# Reading the interface of a minibinder against tautomerase YusQ

The target, tautomerase YusQ: MPFVKIYYSENTLNEEELEKMGECIHLSLIEHFNIPENDYFQMFLPYQQNKFLYNPYYLLERGEKRTENMIYVSITCGPGRTVQQKKDLYQSVSLKITEYSDVKTSDIFITLNETAAENWSFGQGIAQMVKIKGEKNEK

The starting minibinder, 79 residues long: PPEGMTEDEARAQFKRALKTPPGRELFRALMALEKLLVRARHNGQTLDDIADERSAALARVEKYAAKVRALGLTSNYRL

Computed backbone of the complex, before any changes:
Amino acid sequence: MPFVKIYYSENTLNEEELEKMGECIHLSLIEHFNIPENDYFQMFLPYQQNKFLYNPYYLLERGEKRTENMIYVSITCGPGRTVQQKKDLYQSVSLKITEYSDVKTSDIFITLNETAAENWSFGQGIAQMVKIKGEKNEK
Amino acid sequence: PPEGMTEDEARAQFKRALKTPPGRELFRALMALEKLLVRARHNGQTLDDIADERSAALARVEKYAAKVRALGLTSNYRL
Repeated sequence: MPFVKIYYSENTLNEEELEKMGECIHLSLIEHFNIPENDYFQMFLPYQQNKFLYNPYYLLERGEKRTENMIYVSITCGPGRTVQQKKDLYQSVSLKITEYSDVKTSDIFITLNETAAENWSFGQGIAQMVKIKGEKNEK
Repeated sequence: PPEGMTEDEARAQFKRALKTPPGRELFRALMALEKLLVRARHNGQTLDDIADERSAALARVEKYAAKVRALGLTSNYRL
């Protein structure tokens, strides 16, 4: 059940670069969150550099800093993943994006927001993830 | 390698290569291969169990890696 919002600095990434970033995130979710391959919902949202304020150094190691090209990945997902699965996801997303692009790991900021299965409507006004008694909702 | 290129220089050239049309196809081939391996691991399959699919996926990677090298660019990849 992951819904991904990818906020990027306007005019710093083209359509092909955004597509590659999205594939890196999706594969990381498949691998570490065990989502179905068709569970693919990603939105790319450009921001103007003067509309996103952040400290360049806070909690970063080795003297690295956030630049004007910072990327915010906001993931809303179903509950039940372990702390280790979440750590592995953050590492996989960061490593894959930086392997296939000029983006640096210090510019990748990730938040994860878990919400219950009843808080999802995939469309048609239906709560598709709410199971009838005796069924299991797995994601 | 003894061609006078550092690891950082090779990575930079690879990233530049991925912006070319054959490089974009190389990226897609690499993602497809990794997805196959992830699927096999999740299903408890060995590399022998998926040998034909793995061989076809690797051939596709090499096809586009060769096209990237023909442009004078590195085709380094993972997996």

One side of the target site runs from Glu16 to Glu37. It is mostly helical, with nonpolar Cys24, Leu27 and Ile30 set among glutamates. The other side runs from Thr98 through Tyr100 to Asp102. The binder's first helix faces this latter stretch, while its second helix lies along the former and also reaches target Tyr100.

All structures and outcomes here are computed predictions, not experimental measurements. Mutations are always in the binder, and each mutant is made from, and compared with, the best design so far.

## The helices around target Tyr100

Is the mutant with Leu18Ile, Met31Lys and Lys35Asp affinity-enhancing, affinity-reducing or neutral?

Strongly affinity-reducing, by prediction. Binder Leu18 and Met31 originally rest against target Tyr100, while Lys35 grazes target Leu27, Ile30 and Glu37. The mutant cannot be placed reliably. A charge beside the tyrosine ring, or an acid near Glu37, could be responsible.

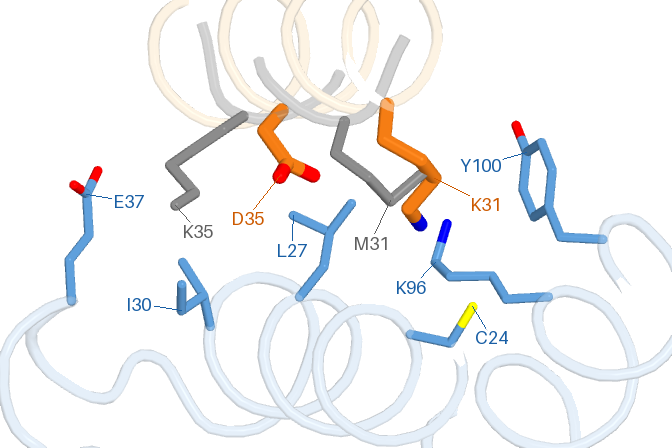
Lys35Asp and Met31Lys overlaid on the earlier pose near target Leu27, Glu37 and Tyr100, with old side chains gray, new ones orange and target residues blue. Only one of the repeated predictions is pictured each time, with dashes for its possible hydrogen bonds; the text counts only contacts that most of the models share.

What happens to binding with Lys15Gly, Arg24Phe, Leu30Arg and Arg41Gly?

Predicted binding decreases sharply, and no dependable pose emerges. Glycine cannot reproduce binder Lys15's packing against target Ser101 or binder Arg41's salt bridge to target Glu31. The mutant also puts a ring near target Glu16 and a charge near Tyr100, so the blame cannot be apportioned.

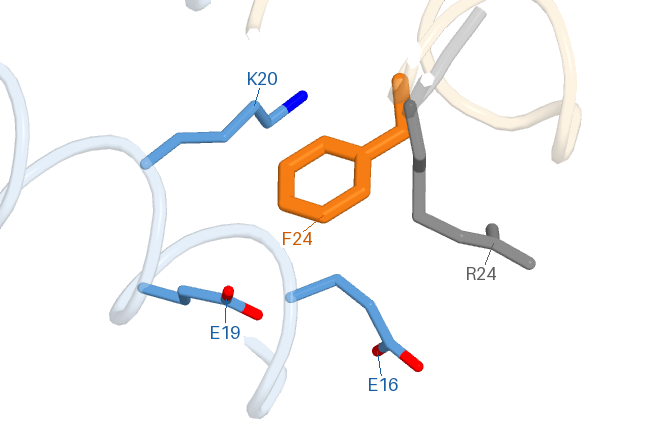
Arg24Phe overlaid on the earlier pose, with target Glu16, Glu19 and Lys20.

Are Arg24Ile, Leu30Ile and Ser75Ala together favourable or unfavourable for binding?

Favourable in the model, and all three are carried forward. Binder Ile24 keeps the arginine's contact with target Glu16. Binder Ile30 settles against target Tyr100, which the leucine only brushes, and binder Met31 gains contact with target Glu23. Loop position 75 makes no lasting contact, so closer helix packing is the likely explanation.

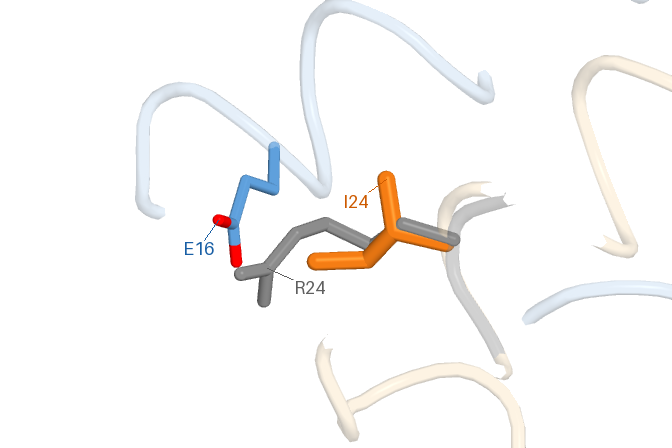
Arg24Ile beside target Glu16.

## The second helix and its neighbours

Do Phe27Pro, Arg41Tyr and His42Tyr weaken or strengthen the binder's grip?

They greatly weaken the predicted grip, leaving the pose uncertain. Binder Phe27 normally lies against target Lys20, Glu23, Cys24 and Tyr100, joining both sides of the site. Proline removes that ring and may distort the helix. The tyrosines also replace polar partners of target Glu31 and Asn34.

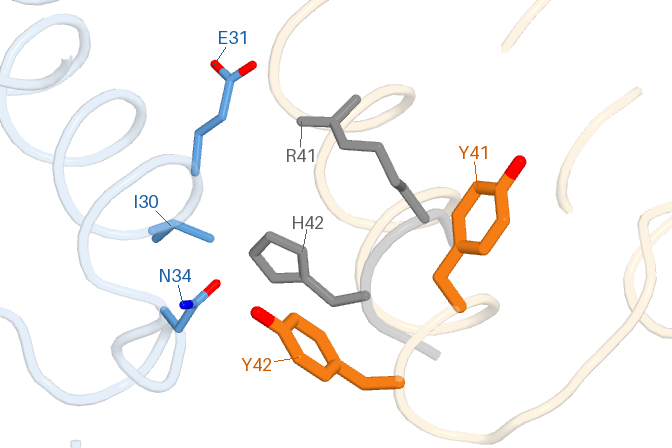
His42Tyr and Arg41Tyr overlaid on the earlier pose, with target Ile30, Glu31 and Asn34.

How should Lys15Arg, Phe27Met and Glu34Ile together be classed: affinity-enhancing, affinity-reducing or neutral?

Markedly affinity-reducing in the prediction, with no trustworthy pose. Methionine is nonpolar but lacks phenylalanine's flat, rigid face, which may matter here. However, binder Lys15's hydrogen bonds to the target backbone at Thr98 and Ser101 are also at stake, as is binder Glu34's contact with target Leu27.

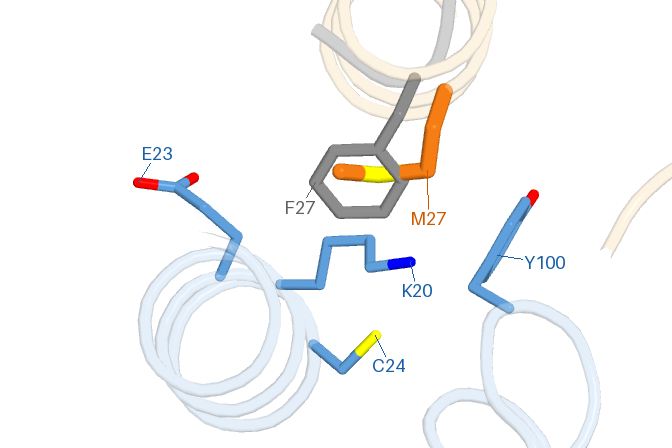
Phe27Met overlaid on the earlier pose, with target Lys20, Glu23, Cys24 and Tyr100.

Suppose Leu18Tyr, Phe27Glu and Ile30Met are introduced. What happens to binding?

Modelled binding falls steeply, and the binder finds no convincing position. All three original side chains touch target Tyr100. Glutamate at binder position 27 would bring a negative charge beside target Glu23, while the other replacements may fit the tyrosine poorly.

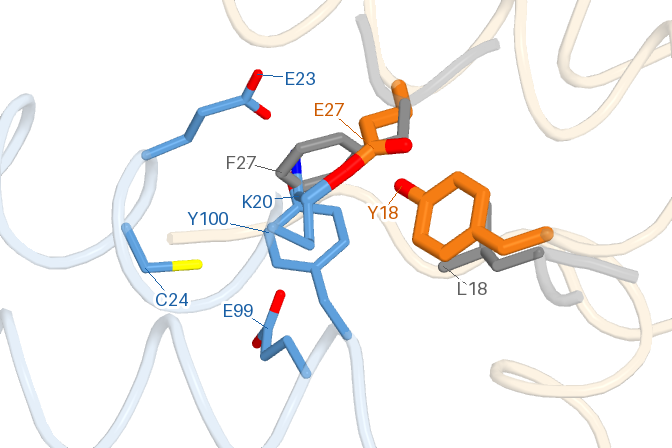
Phe27Glu and Leu18Tyr with target Lys20, Glu23, Cys24, Glu99 and Tyr100.

Is the combination of Phe27Glu, Glu34Tyr, Val38Tyr and His42Lys favourable or unfavourable?

Highly unfavourable for computed binding, again without a reliable pose. Besides losing Phe27, the binder gains bulky rings where smaller residues meet target Leu27, Ile30 and Glu31. It also loses the histidine that hydrogen-bonds to target Asn34 and the Glu31 backbone. Any of these could contribute.

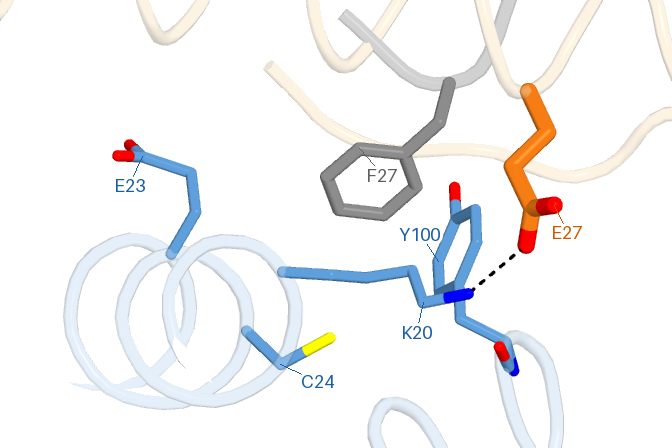
Phe27Glu with target Lys20, Glu23, Cys24 and Tyr100.

## The rim and the scaffold behind it

Is the grip weakened or strengthened by Arg16Glu, Leu73Tyr, Thr74Val and Leu79Glu?

Strengthened, the model predicts, and this becomes the best design so far. The contacts do not explain why. The three loop positions have no steady target partner before or after, and the binder's new Glu16 sits near target Asp102, a like charge.

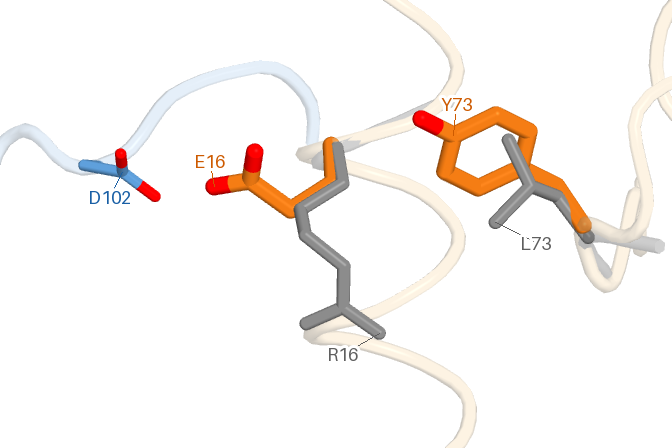
Arg16Glu and Leu73Tyr, with target Asp102.

Does the mutant with Ala17Gly, Ala65Lys and Lys67Gln count as affinity-enhancing, affinity-reducing or neutral?

About neutral by prediction, so it is not kept. Binder position 17 in the first helix and positions 65 and 67 in the third stay out of regular contact. A backbone hydrogen bond appears between binder Leu18 and target Lys20, without evident benefit.

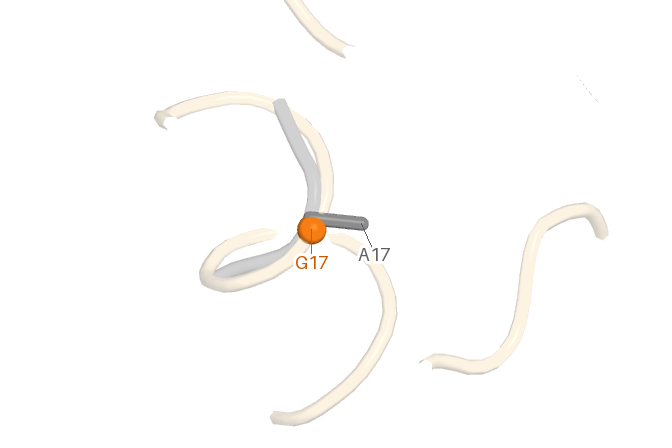
Ala17Gly, with no target residue close enough to draw.

What becomes of binding after Glu3Pro, Arg60Glu and Lys67Gln?

Predicted binding stays about the same, and the mutant is set aside. These loop and third-helix positions do not engage the target in either design, which may be why even a charge reversal is tolerated.

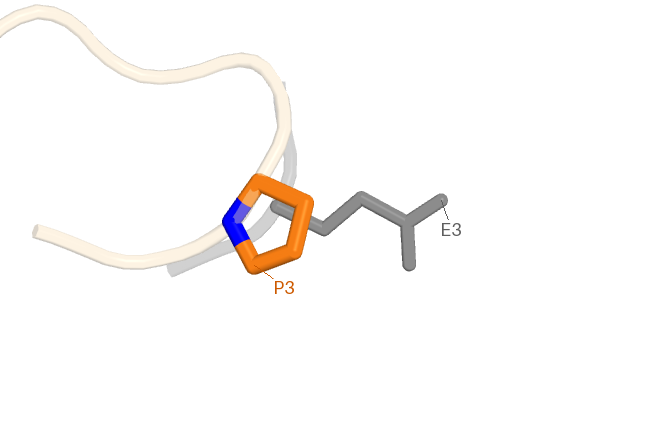
Glu3Pro, with no target residue near enough to show.

## The face along the target helix

Are Glu3Pro, Val38Leu and Tyr77Pro favourable or unfavourable as a set?

Favourable for predicted binding, and all three are kept. Binder Leu38 retains valine's contacts with target Ile30 and Glu31 and, being longer, also reaches target Leu27. Meanwhile, binder Arg41 and His42 lose their bonds to Glu31. Neither loop proline holds a target contact, although the former Tyr77 skims target Tyr100. The added nonpolar packing is a plausible cause, but Val38Leu is not tested alone.

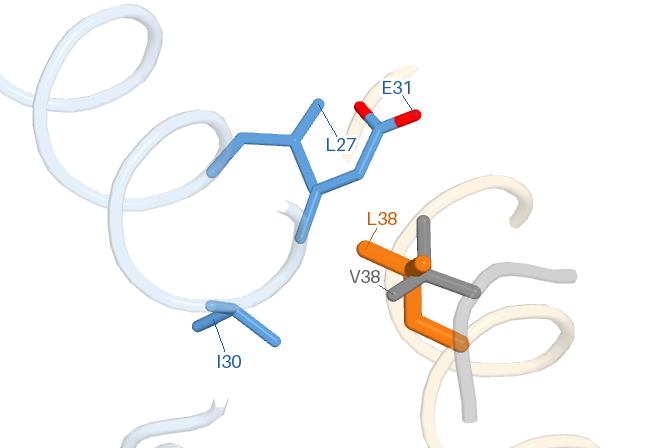
Val38Leu with target Leu27, Ile30 and Glu31.

Would Leu18Met, Ile30Gln and Glu34Lys weaken or strengthen the grip?

Neither: the modelled grip is essentially unchanged, and the best design so far stands. Binder Met18 still touches target Tyr100 and adds a backbone hydrogen bond to target Lys20. Binder Gln30 exchanges packing against Tyr100 for a hydrogen bond, and Lys34 still meets target Leu27. Keeping the same partners may explain the tolerance.

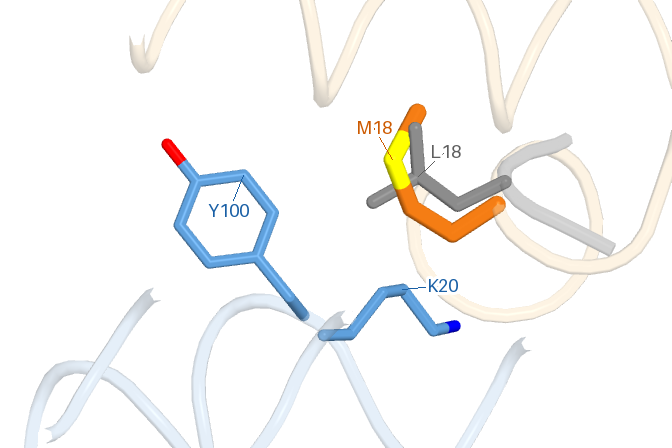
Leu18Met with target Lys20 and Tyr100.

Taken together, are Ile24Gly, Phe27Glu and Arg41Lys affinity-enhancing, affinity-reducing or neutral?

Severely affinity-reducing, as computed, with no credible pose. Binder Arg41 now hardly reaches target Glu31, so suspicion falls on the other mutations. Glycine removes the side chain touching target Glu16 and may loosen the helix, while glutamate puts an acid in the aromatic ring's place.

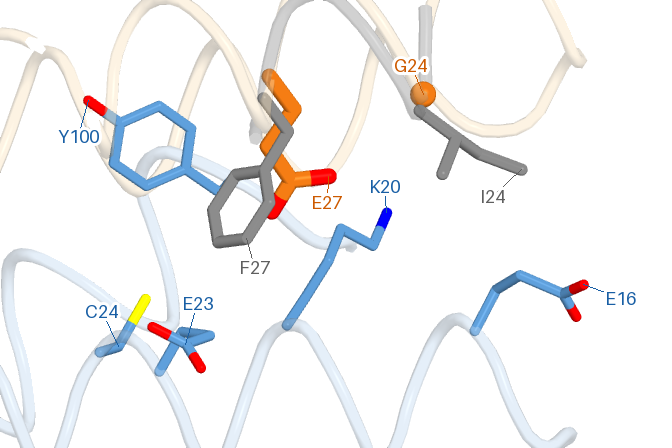
Phe27Glu and Ile24Gly overlaid on the earlier pose, with target Glu16, Lys20, Glu23, Cys24 and Tyr100.

## The polar contacts and adjoining packing

If Phe14His, Glu34Asp and Lys35Glu are introduced, what happens to binding?

Binding is predicted to decrease greatly. Binder His14 loses the phenylalanine's contact with target Tyr100, though Asp34 still touches target Leu27. Binder Glu35 gives up lysine's salt bridge to target Glu23 and lies against target Glu37, where repulsion is likely. Binder Ile30 also parts from Tyr100, and Leu38 from target Leu27, suggesting a wider loosening.

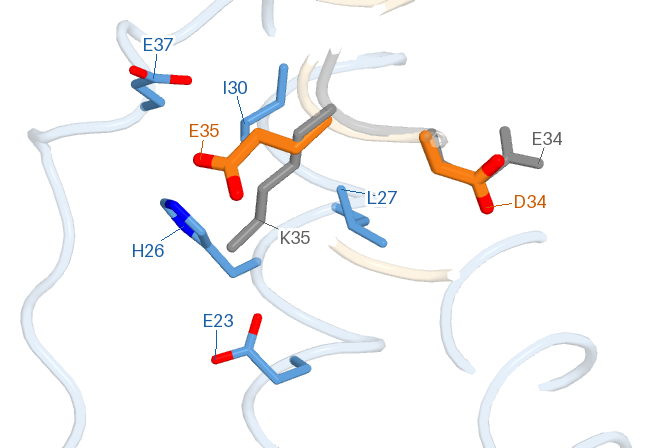
Lys35Glu and Glu34Asp with target Glu23, His26, Leu27, Ile30 and Glu37.

Is a mutant carrying Lys15Tyr, Arg28Lys, Met31Leu and His42Gln favourable or unfavourable for binding?

Very unfavourable in the model. Binder Tyr15 spreads across target Tyr100, Ser101 and Asp102, and Gln42 preserves a hydrogen bond to target Asn34. Yet binder Lys28 loses arginine's salt bridge to target Glu19, and Leu31 misses target Leu27 and Tyr100, both of which methionine reaches. The bridge from binder Lys19 to target Asp102 also disappears. These losses seem to outweigh the gains.

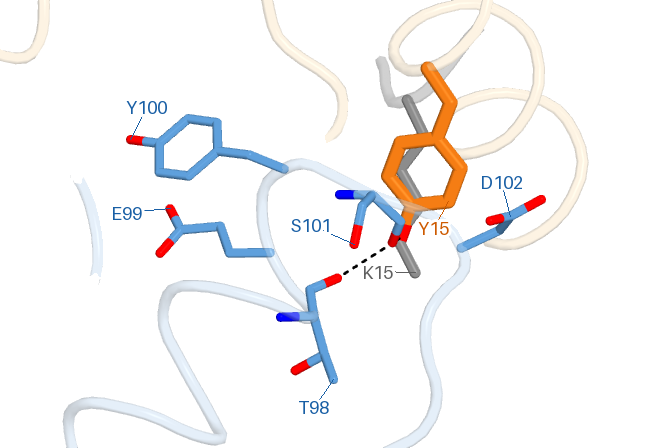
Lys15Tyr with target Thr98, Glu99, Tyr100, Ser101 and Asp102.

Do Ile24Tyr, Lys35Asn and Arg41His weaken or strengthen the grip?

They weaken the predicted grip and are not kept. Binder Tyr24 and Asn35 form hydrogen bonds to target Glu19 and Glu37 respectively, while His41 has no steady partner. The salt bridges from binder position 35 to target Glu23 and from binder Arg28 to target Glu19 are lost. The new contacts, including a bridge from binder Glu34 to target Lys96, apparently do not compensate.

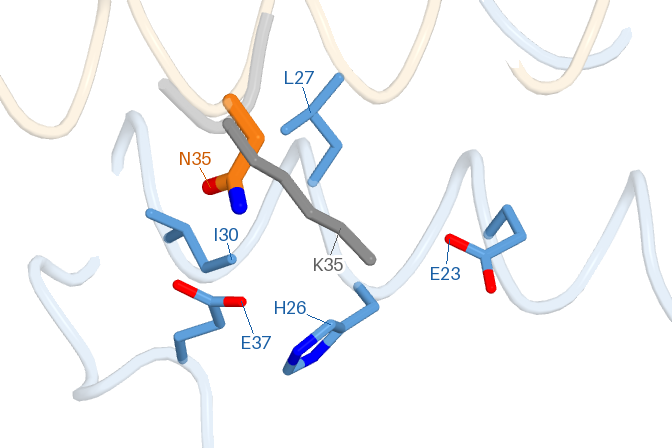
Lys35Asn with target Glu23, His26, Leu27, Ile30 and Glu37.

## The whole interface

The best design overall carries Glu3Pro, Arg16Glu, Arg24Ile, Leu30Ile, Val38Leu, Leu73Tyr, Thr74Val, Ser75Ala, Tyr77Pro and Leu79Glu. It is predicted to be far better than the start, with a confidently modelled interface.

Its sequence: PPPGMTEDEARAQFKEALKTPPGIELFRAIMALEKLLLRARHNGQTLDDIADERSAALARVEKYAAKVRALGYVANPRE

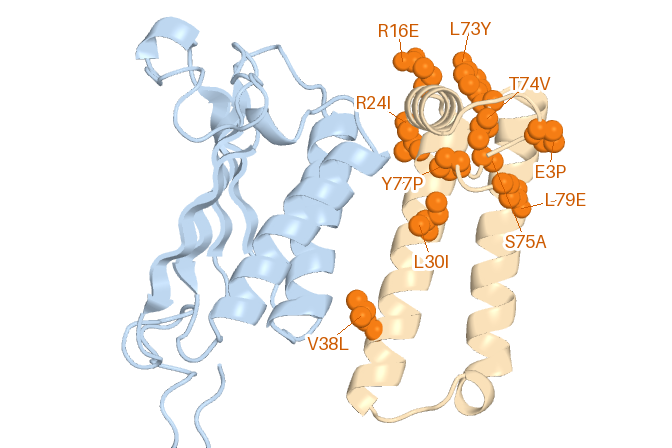
The final complex, with the target pale blue, the binder pale orange and side chains that differ from the start as orange spheres.

The predictions favour a binder that surrounds target Tyr100 with nonpolar side chains: Phe14, Leu18, Phe27, Ile30 and Met31. Methionine at 18 and glutamine at 30 are tolerated together with lysine at 34. Every mutant that replaces Phe27 fares far worse, although each carries other mutations too. Isoleucine at binder position 24 and leucine at 38 appear to suit the packing along the target helix.

Around this core, the predictions favour positive charges facing the target's acids. Binder Lys19, Arg28, Lys35 and Arg39 pair with target Asp102, Glu19, Glu23 and Glu37 respectively, while binder Lys15 and His42 supply hydrogen bonds at either end. The predictions argue against acids at binder positions 27 and 35, glycine or proline at helical contact positions, and new contacts gained at the expense of the bridges to target Glu19 and Glu23.